The starting design, an 87-residue minibinder, had no well-defined position on its target, a (2Fe-2S)-binding protein from Actinomycetes, or possibly one domain of it. All complexes described here were modeled, and all binding outcomes were predicted from those models rather than measured.

Target sequence: MAVVAVRQPGDRVHALAEHCSHLAGPLSQGILEDGCLRCPWHGSTFRLTDGWNITGPATAPQPAFDTRITDGQVEAQLRT

Starting binder sequence: QIKLSFGDFSFEIEIRGPGRDYIKVNPPKDDEDDIIKFPFPENYKNKKSKKKYIENILKSFKYYSKKKGKEKLYLFYKKFLLKILNQ

This is the structural model for those sequences.
Amino acid sequence: MAVVAVRQPGDRVHALAEHCSHLAGPLSQGILEDGCLRCPWHGSTFRLTDGWNITGPATAPQPAFDTRITDGQVEAQLRT
Amino acid sequence: QIKLSFGDFSFEIEIRGPGRDYIKVNPPKDDEDDIIKFPFPENYKNKKSKKKYIENILKSFKYYSKKKGKEKLYLFYKKFLLKILNQ
Repeated sequence: MAVVAVRQPGDRVHALAEHCSHLAGPLSQGILEDGCLRCPWHGSTFRLTDGWNITGPATAPQPAFDTRITDGQVEAQLRT
Repeated sequence: QIKLSFGDFSFEIEIRGPGRDYIKVNPPKDDEDDIIKFPFPENYKNKKSKKKYIENILKSFKYYSKKKGKEKLYLFYKKFLLKILNQ
């Protein structure tokens, strides 16, 4: 599964599935604003921390990952 | 924009401005592990952060190269990335 990861202040990293739940738009090419990632295709927005769908046209959350940082590496595991 | 690819896995770094680096990770297609490991993003623009980022990238490639039994490929790309660091 392809993953988009975004660095936030305080050495935090959030990771979501790359392809938008609407029509598989590339979130890594989207806009990061106020802790949300906006898909460039149709403007669906998702909260970075948990993938919650804020605005449509998407109607489902993005799969989100639990992350930790160890020795310059991010380890990401799909959150269930 | 910086893209590093090795066989069926890659890291794509999209630099959009200070503090807004995105990483796209394509793990190996036959990898069924629950944990995806990738480099912690650093600022690529200054020498100290560039060095740290290349070192983090090498750790990720070492991890996947060992997992796929391709340590010779890792050594080849290590020489290449260290050469880029010294430019």

Each step made one swap in the running best, initially the starting design. The first was I36S, in the binder's fourth strand, where Ile36 had no assignable contacts. The binder bearing I36S was predicted to engage the target less tightly than the running best did. Its placement was also uncertain, so contacts offered no explanation.

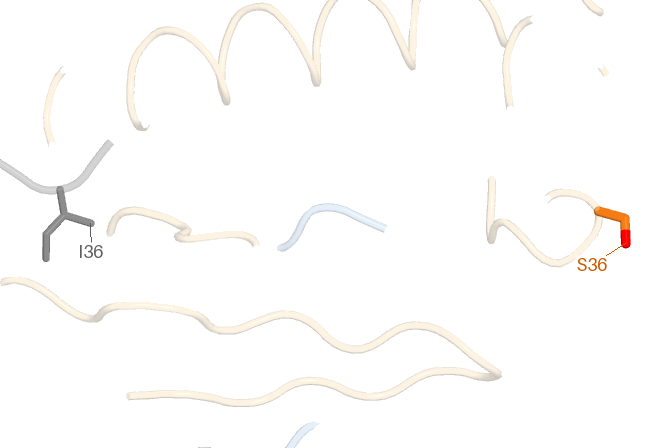
I36S, with the old binder overlaid on the new pose, the old side chain gray and the new orange; target residues, blue in close-ups, are too distant to appear. Dashes in these pictures mark polar contacts in a single prediction; the discussion ignores those that don't recur across predictions.

F38S removed an aromatic ring from the same strand, again without known partners. Against the running best, the variant was modeled to bind more weakly. It found no reliable position either, and the starting design stayed.

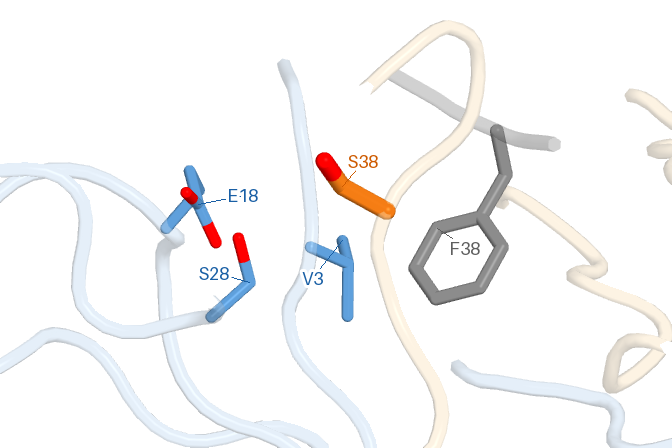
F38S, with the old binder overlaid on the new pose, near target Val3, Glu18 and Ser28.

Y22I replaced a tyrosine in the binder's third strand, its contacts likewise undefined. The prediction for Y22I versus the running best: far stronger. The binder now sat in a definite pose, with Ile22 against target Ser28. A compact, beta-branched side chain may have fitted where the bulky ring could not. Y22I was carried forward.

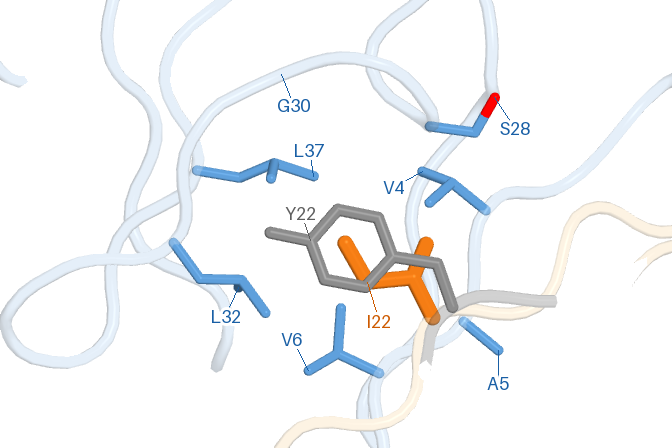
Y22I among target Val4, Val6, Ser28, Leu32 and Leu37.

R20D reversed a charge in the third strand, where binder Arg20 lay against target Leu32. Given R20D, the variant was expected to fall short of the running best. Asp20 made no lasting contact, and binder Arg16 lost its hydrogen bond to the backbone of target Gly30. Aspartate probably lacked the long carbon stem that let arginine cover a leucine.

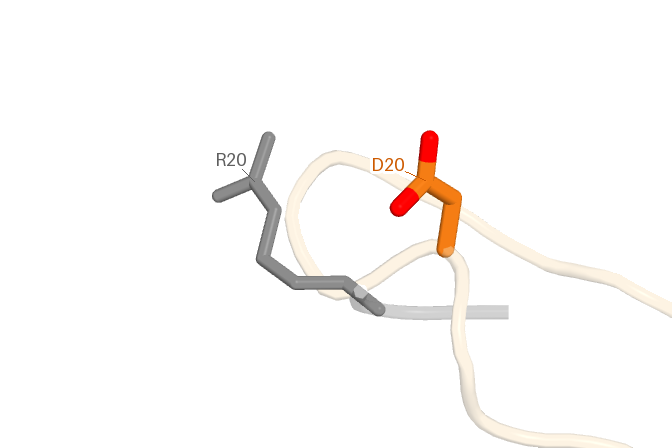
R20D, with the old binder overlaid on the new pose and no target residue near enough to draw.

P39F changed a fourth-strand proline that only grazed target Gly72, Gln73 and Val74. This binder was predicted to hold the target far less tightly than the running best did. Its pose became uncertain. Proline may have mattered by restricting the backbone, or phenylalanine may have been too large.

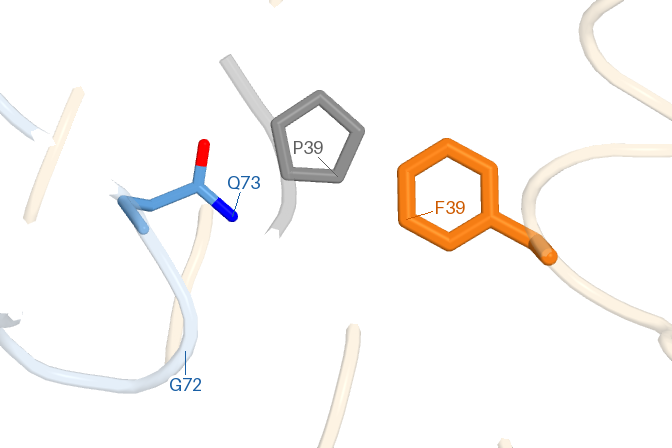
P39F overlaid on the earlier pose, beside target Gly72 and Gln73.

I36S was then tried in the Y22I background, where binder Ile36 touched target Phe65 and shared a backbone hydrogen bond with target Ala76. Against the running best, the variant was computed to bind far more weakly. It no longer docked reliably, suggesting that small, polar serine could not replace the hydrophobic contact.

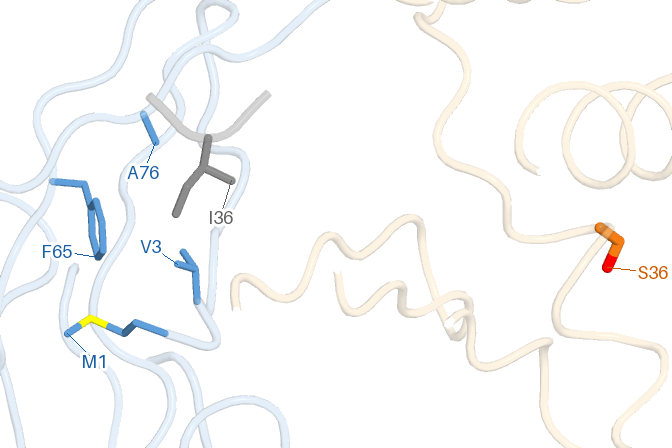
I36S overlaid on the earlier pose, near target Met1, Val3, Phe65 and Ala76.

N56G lay in the binder's first helix, where Asn56 rested on target Gly72, hydrogen-bonded to that residue's backbone, and used its own backbone to bond to target Gln73. N56G versus the running best, as predicted: weaker. Gly56 kept only the last of these contacts. Losing the side chain was the likely cost, and glycine also tends to destabilize helices.

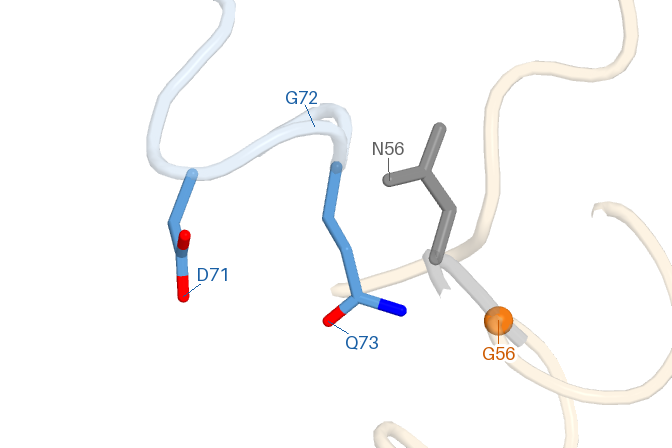
N56G beside target Asp71, Gly72 and Gln73.

K59I, in the same helix, replaced a lysine that met target Asp71 through packing, a salt bridge and a hydrogen bond to its backbone. Given K59I, binding was expected to fall below that of the running best. Ile59 leaned on target Gln73 instead, apparently a poor exchange for pairing opposite charges.

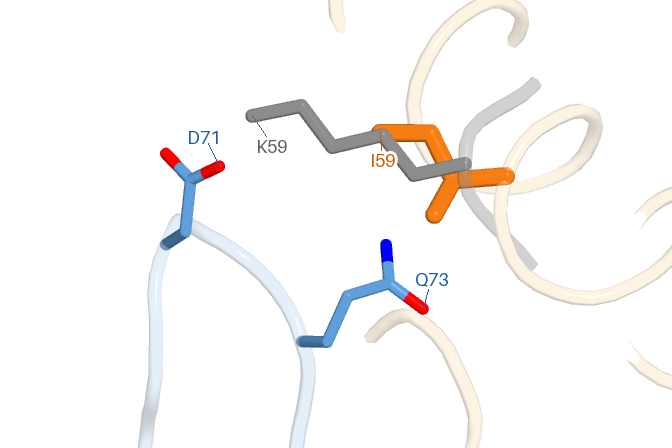
K59I beside target Asp71 and Gln73.

K59H put histidine in place of that same partner of target Asp71. The binder bearing K59H was predicted to engage far less tightly than the running best. His59 merely brushed target Gln73. Shorter and mostly neutral, it probably supplied neither the reach nor the charge of lysine.

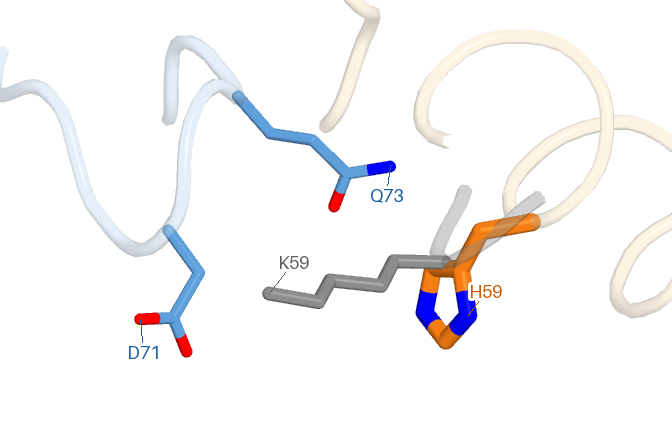
K59H with target Asp71 and Gln73.

N56Y returned to the binder asparagine that bonded to target Gly72 and Gln73. Compared with the running best, the variant was modeled to bind far more weakly. Tyr56 lay against target Asp71 and Gly72 but, like glycine, lost the hydrogen bond to the latter. The salt bridge from binder Lys37 to target Glu75 also disappeared, so the ring may have displaced nearby parts of the interface.

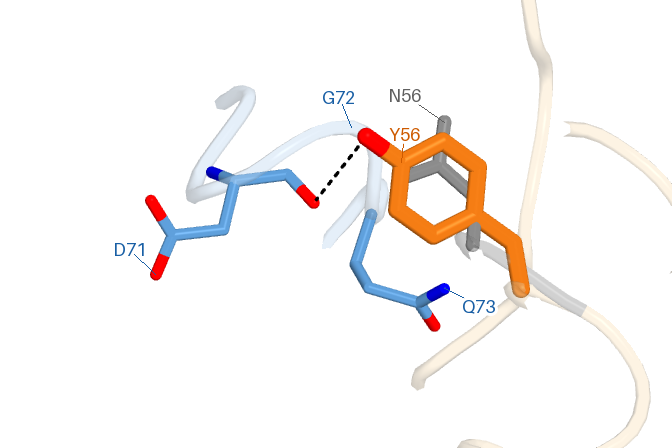
N56Y beside target Asp71, Gly72 and Gln73.

I36N placed an amide at the binder position that contacted target Phe65 and Ala76. Its predicted binding versus the running best: far weaker. No dependable pose remained. Asparagine is close to isoleucine in size, so together with serine it pointed to a need for hydrophobic character here.

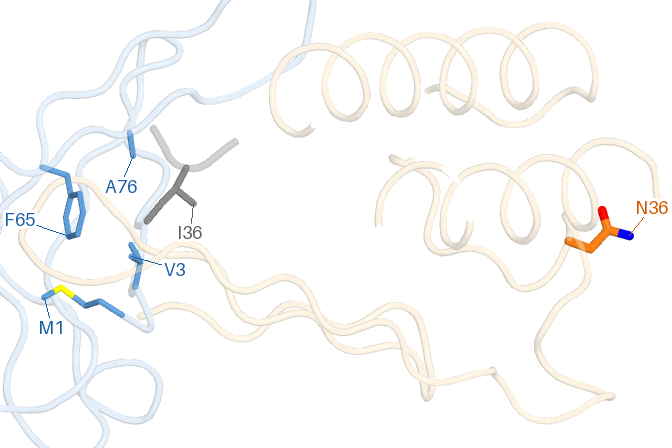
I36N overlaid on the earlier pose, near target Met1, Val3, Phe65 and Ala76.

E42K reversed the charge of a binder loop residue that just reached target Arg7. Given E42K, the variant was expected to trail the running best. Lys42 only skimmed target Arg7 and Asp11, while binder Ile36 lost its contact with target Phe65. Repulsion from the arginine was a plausible cause.

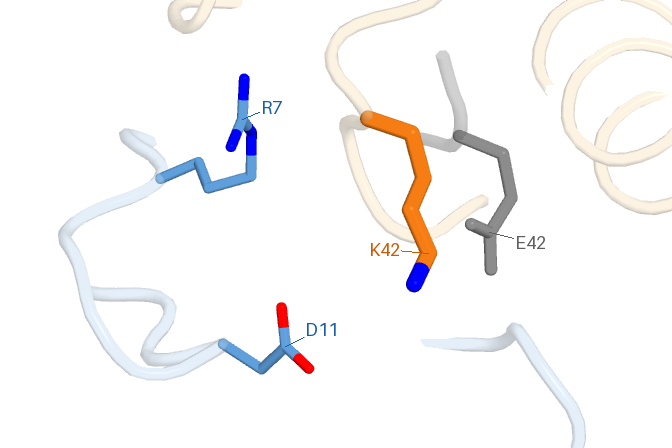
E42K near target Arg7 and Asp11.

D21I changed a third-strand aspartate whose only contact was a backbone-to-backbone hydrogen bond with target Arg7. The binder bearing D21I was predicted to engage far more tightly than the running best did. Ile21 kept that bond and also packed against the arginine, while binder Ile22 gained contacts with target Val4 and Val6, and binder Ile23 with target Ala5. Although aspartate might seem the natural neighbor for arginine, isoleucine favors strand geometry and probably helped seat the whole segment. D21I joined Y22I in the running best.

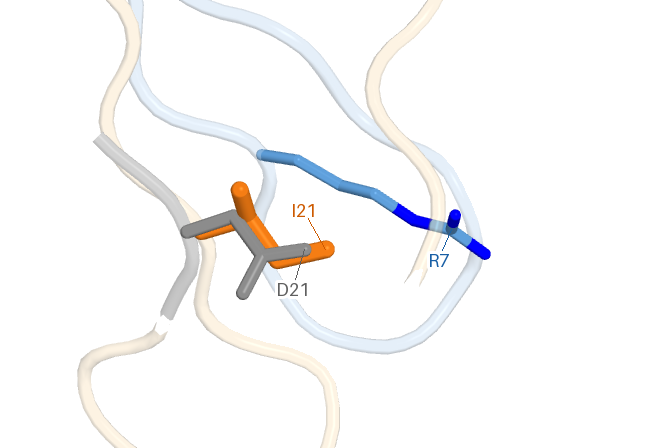
D21I beside target Arg7.

F38M replaced a binder phenylalanine that touched target Ala5 and Val74 and paired with the valine's backbone. Against the running best, the variant was computed to bind far more weakly. Met38 kept both valine contacts but lost the alanine, and binder Arg16 and Arg20 lost contacts too. Flexible methionine apparently could not bridge two target strands as the broad ring had.

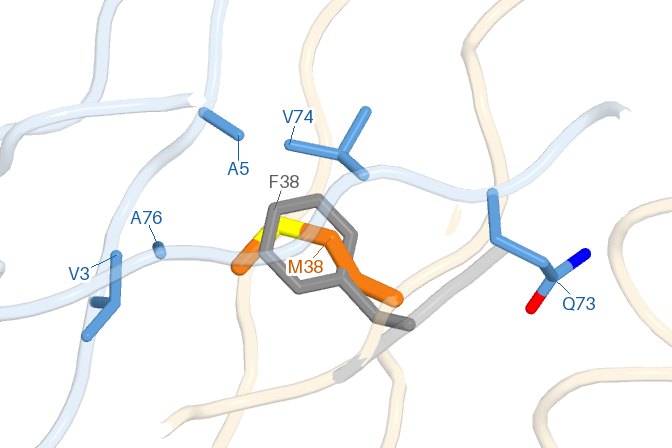
F38M among target Val3, Ala5, Gln73, Val74 and Ala76.

D34L removed a binder loop aspartate that hydrogen-bonded to target Gln77. The prediction for D34L versus the running best: far weaker. The variant had no settled placement. Leucine's side chain cannot hydrogen-bond, and it may also have altered the loop leading into the fourth strand.

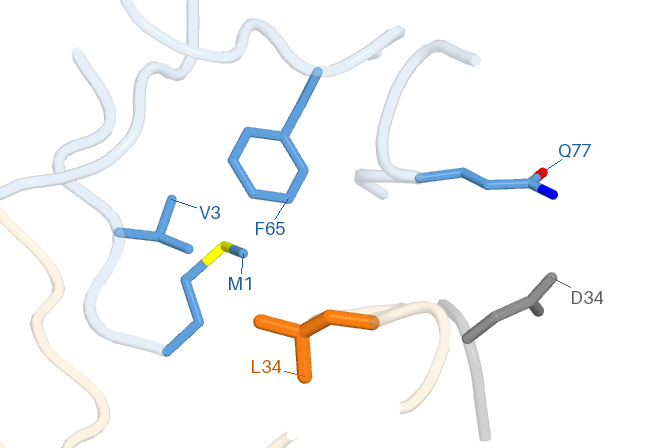
D34L overlaid on the earlier pose, near target Met1, Val3, Phe65 and Gln77.

I21P changed the binder isoleucine that packed and paired with target Arg7. Given I21P, the variant was expected to fall short of the running best. Pro21 retained both contacts, but binder Arg20 left target Leu32 and took over the hydrogen bonds from binder Arg16 to target Ser28 and Gly30. Proline, like aspartate, probably suited the strand less well than isoleucine.

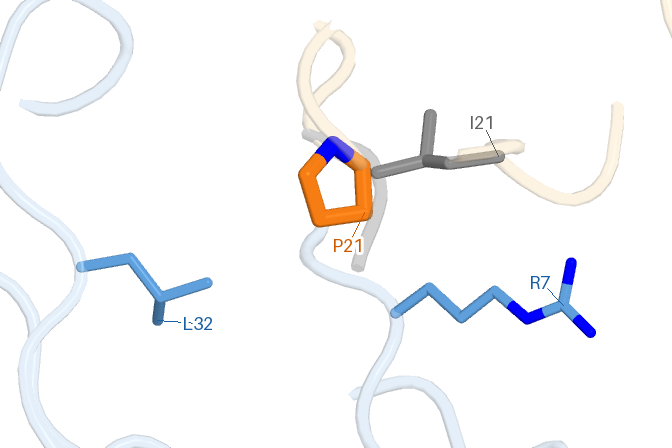
I21P near target Arg7 and Leu32.

P27Y replaced a binder loop proline resting on target Met1. The binder bearing P27Y was predicted to engage far less tightly than the running best. Tyr27 traded that packing for a backbone hydrogen bond with the methionine, which seemingly did not make up for proline's fit or rigidity.

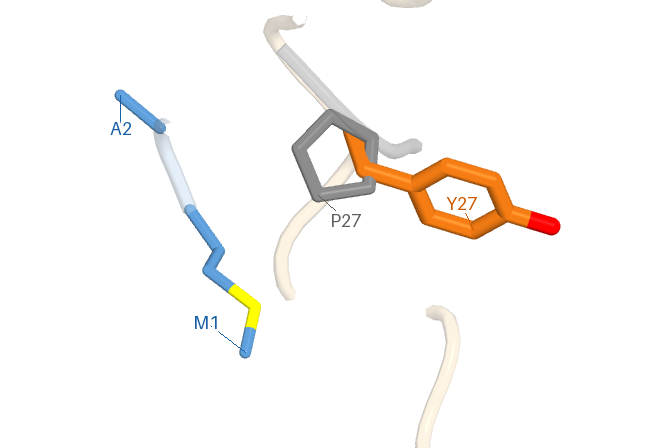
P27Y beside target Met1 and Ala2.

The best design overall carried D21I and Y22I. It had a well-defined modeled interface and was predicted to bind far more tightly than the start.

Final binder sequence: QIKLSFGDFSFEIEIRGPGRIIIKVNPPKDDEDDIIKFPFPENYKNKKSKKKYIENILKSFKYYSKKKGKEKLYLFYKKFLLKILNQ

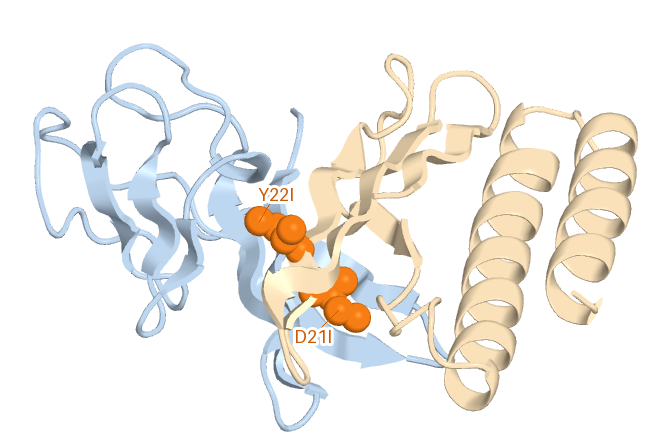
The final complex, with the target pale blue, the binder pale orange, and the side chains from D21I and Y22I as orange spheres.

For this target, the predictions favored a binder that paired backbones along two edges: binder Ile21, Ile23 and Val25 with target Arg7, Ala5 and Val3, and binder Ile36, Phe38 and Phe40 with target Ala76, Val74 and Gly72. They preferred hydrophobic, beta-branched side chains at binder positions 21, 22 and 36, and an aromatic ring at 38. Around that core, they favored the binder's long Arg20 over target Leu32, Asp34 bonding to target Gln77, acidic Glu42 by target Arg7, compact Asn56 against target Gly72, and basic Lys59 by target Asp71.

The predictions argued against polar residues at binder position 36, tyrosine at 22, aspartate or proline at 21, and charge reversal at 20 or 42. They also disfavored aromatic replacements for the binder's Pro27 and Pro39, and trading its hydrogen-bonding side chains at 34, 56 and 59 for hydrophobic bulk.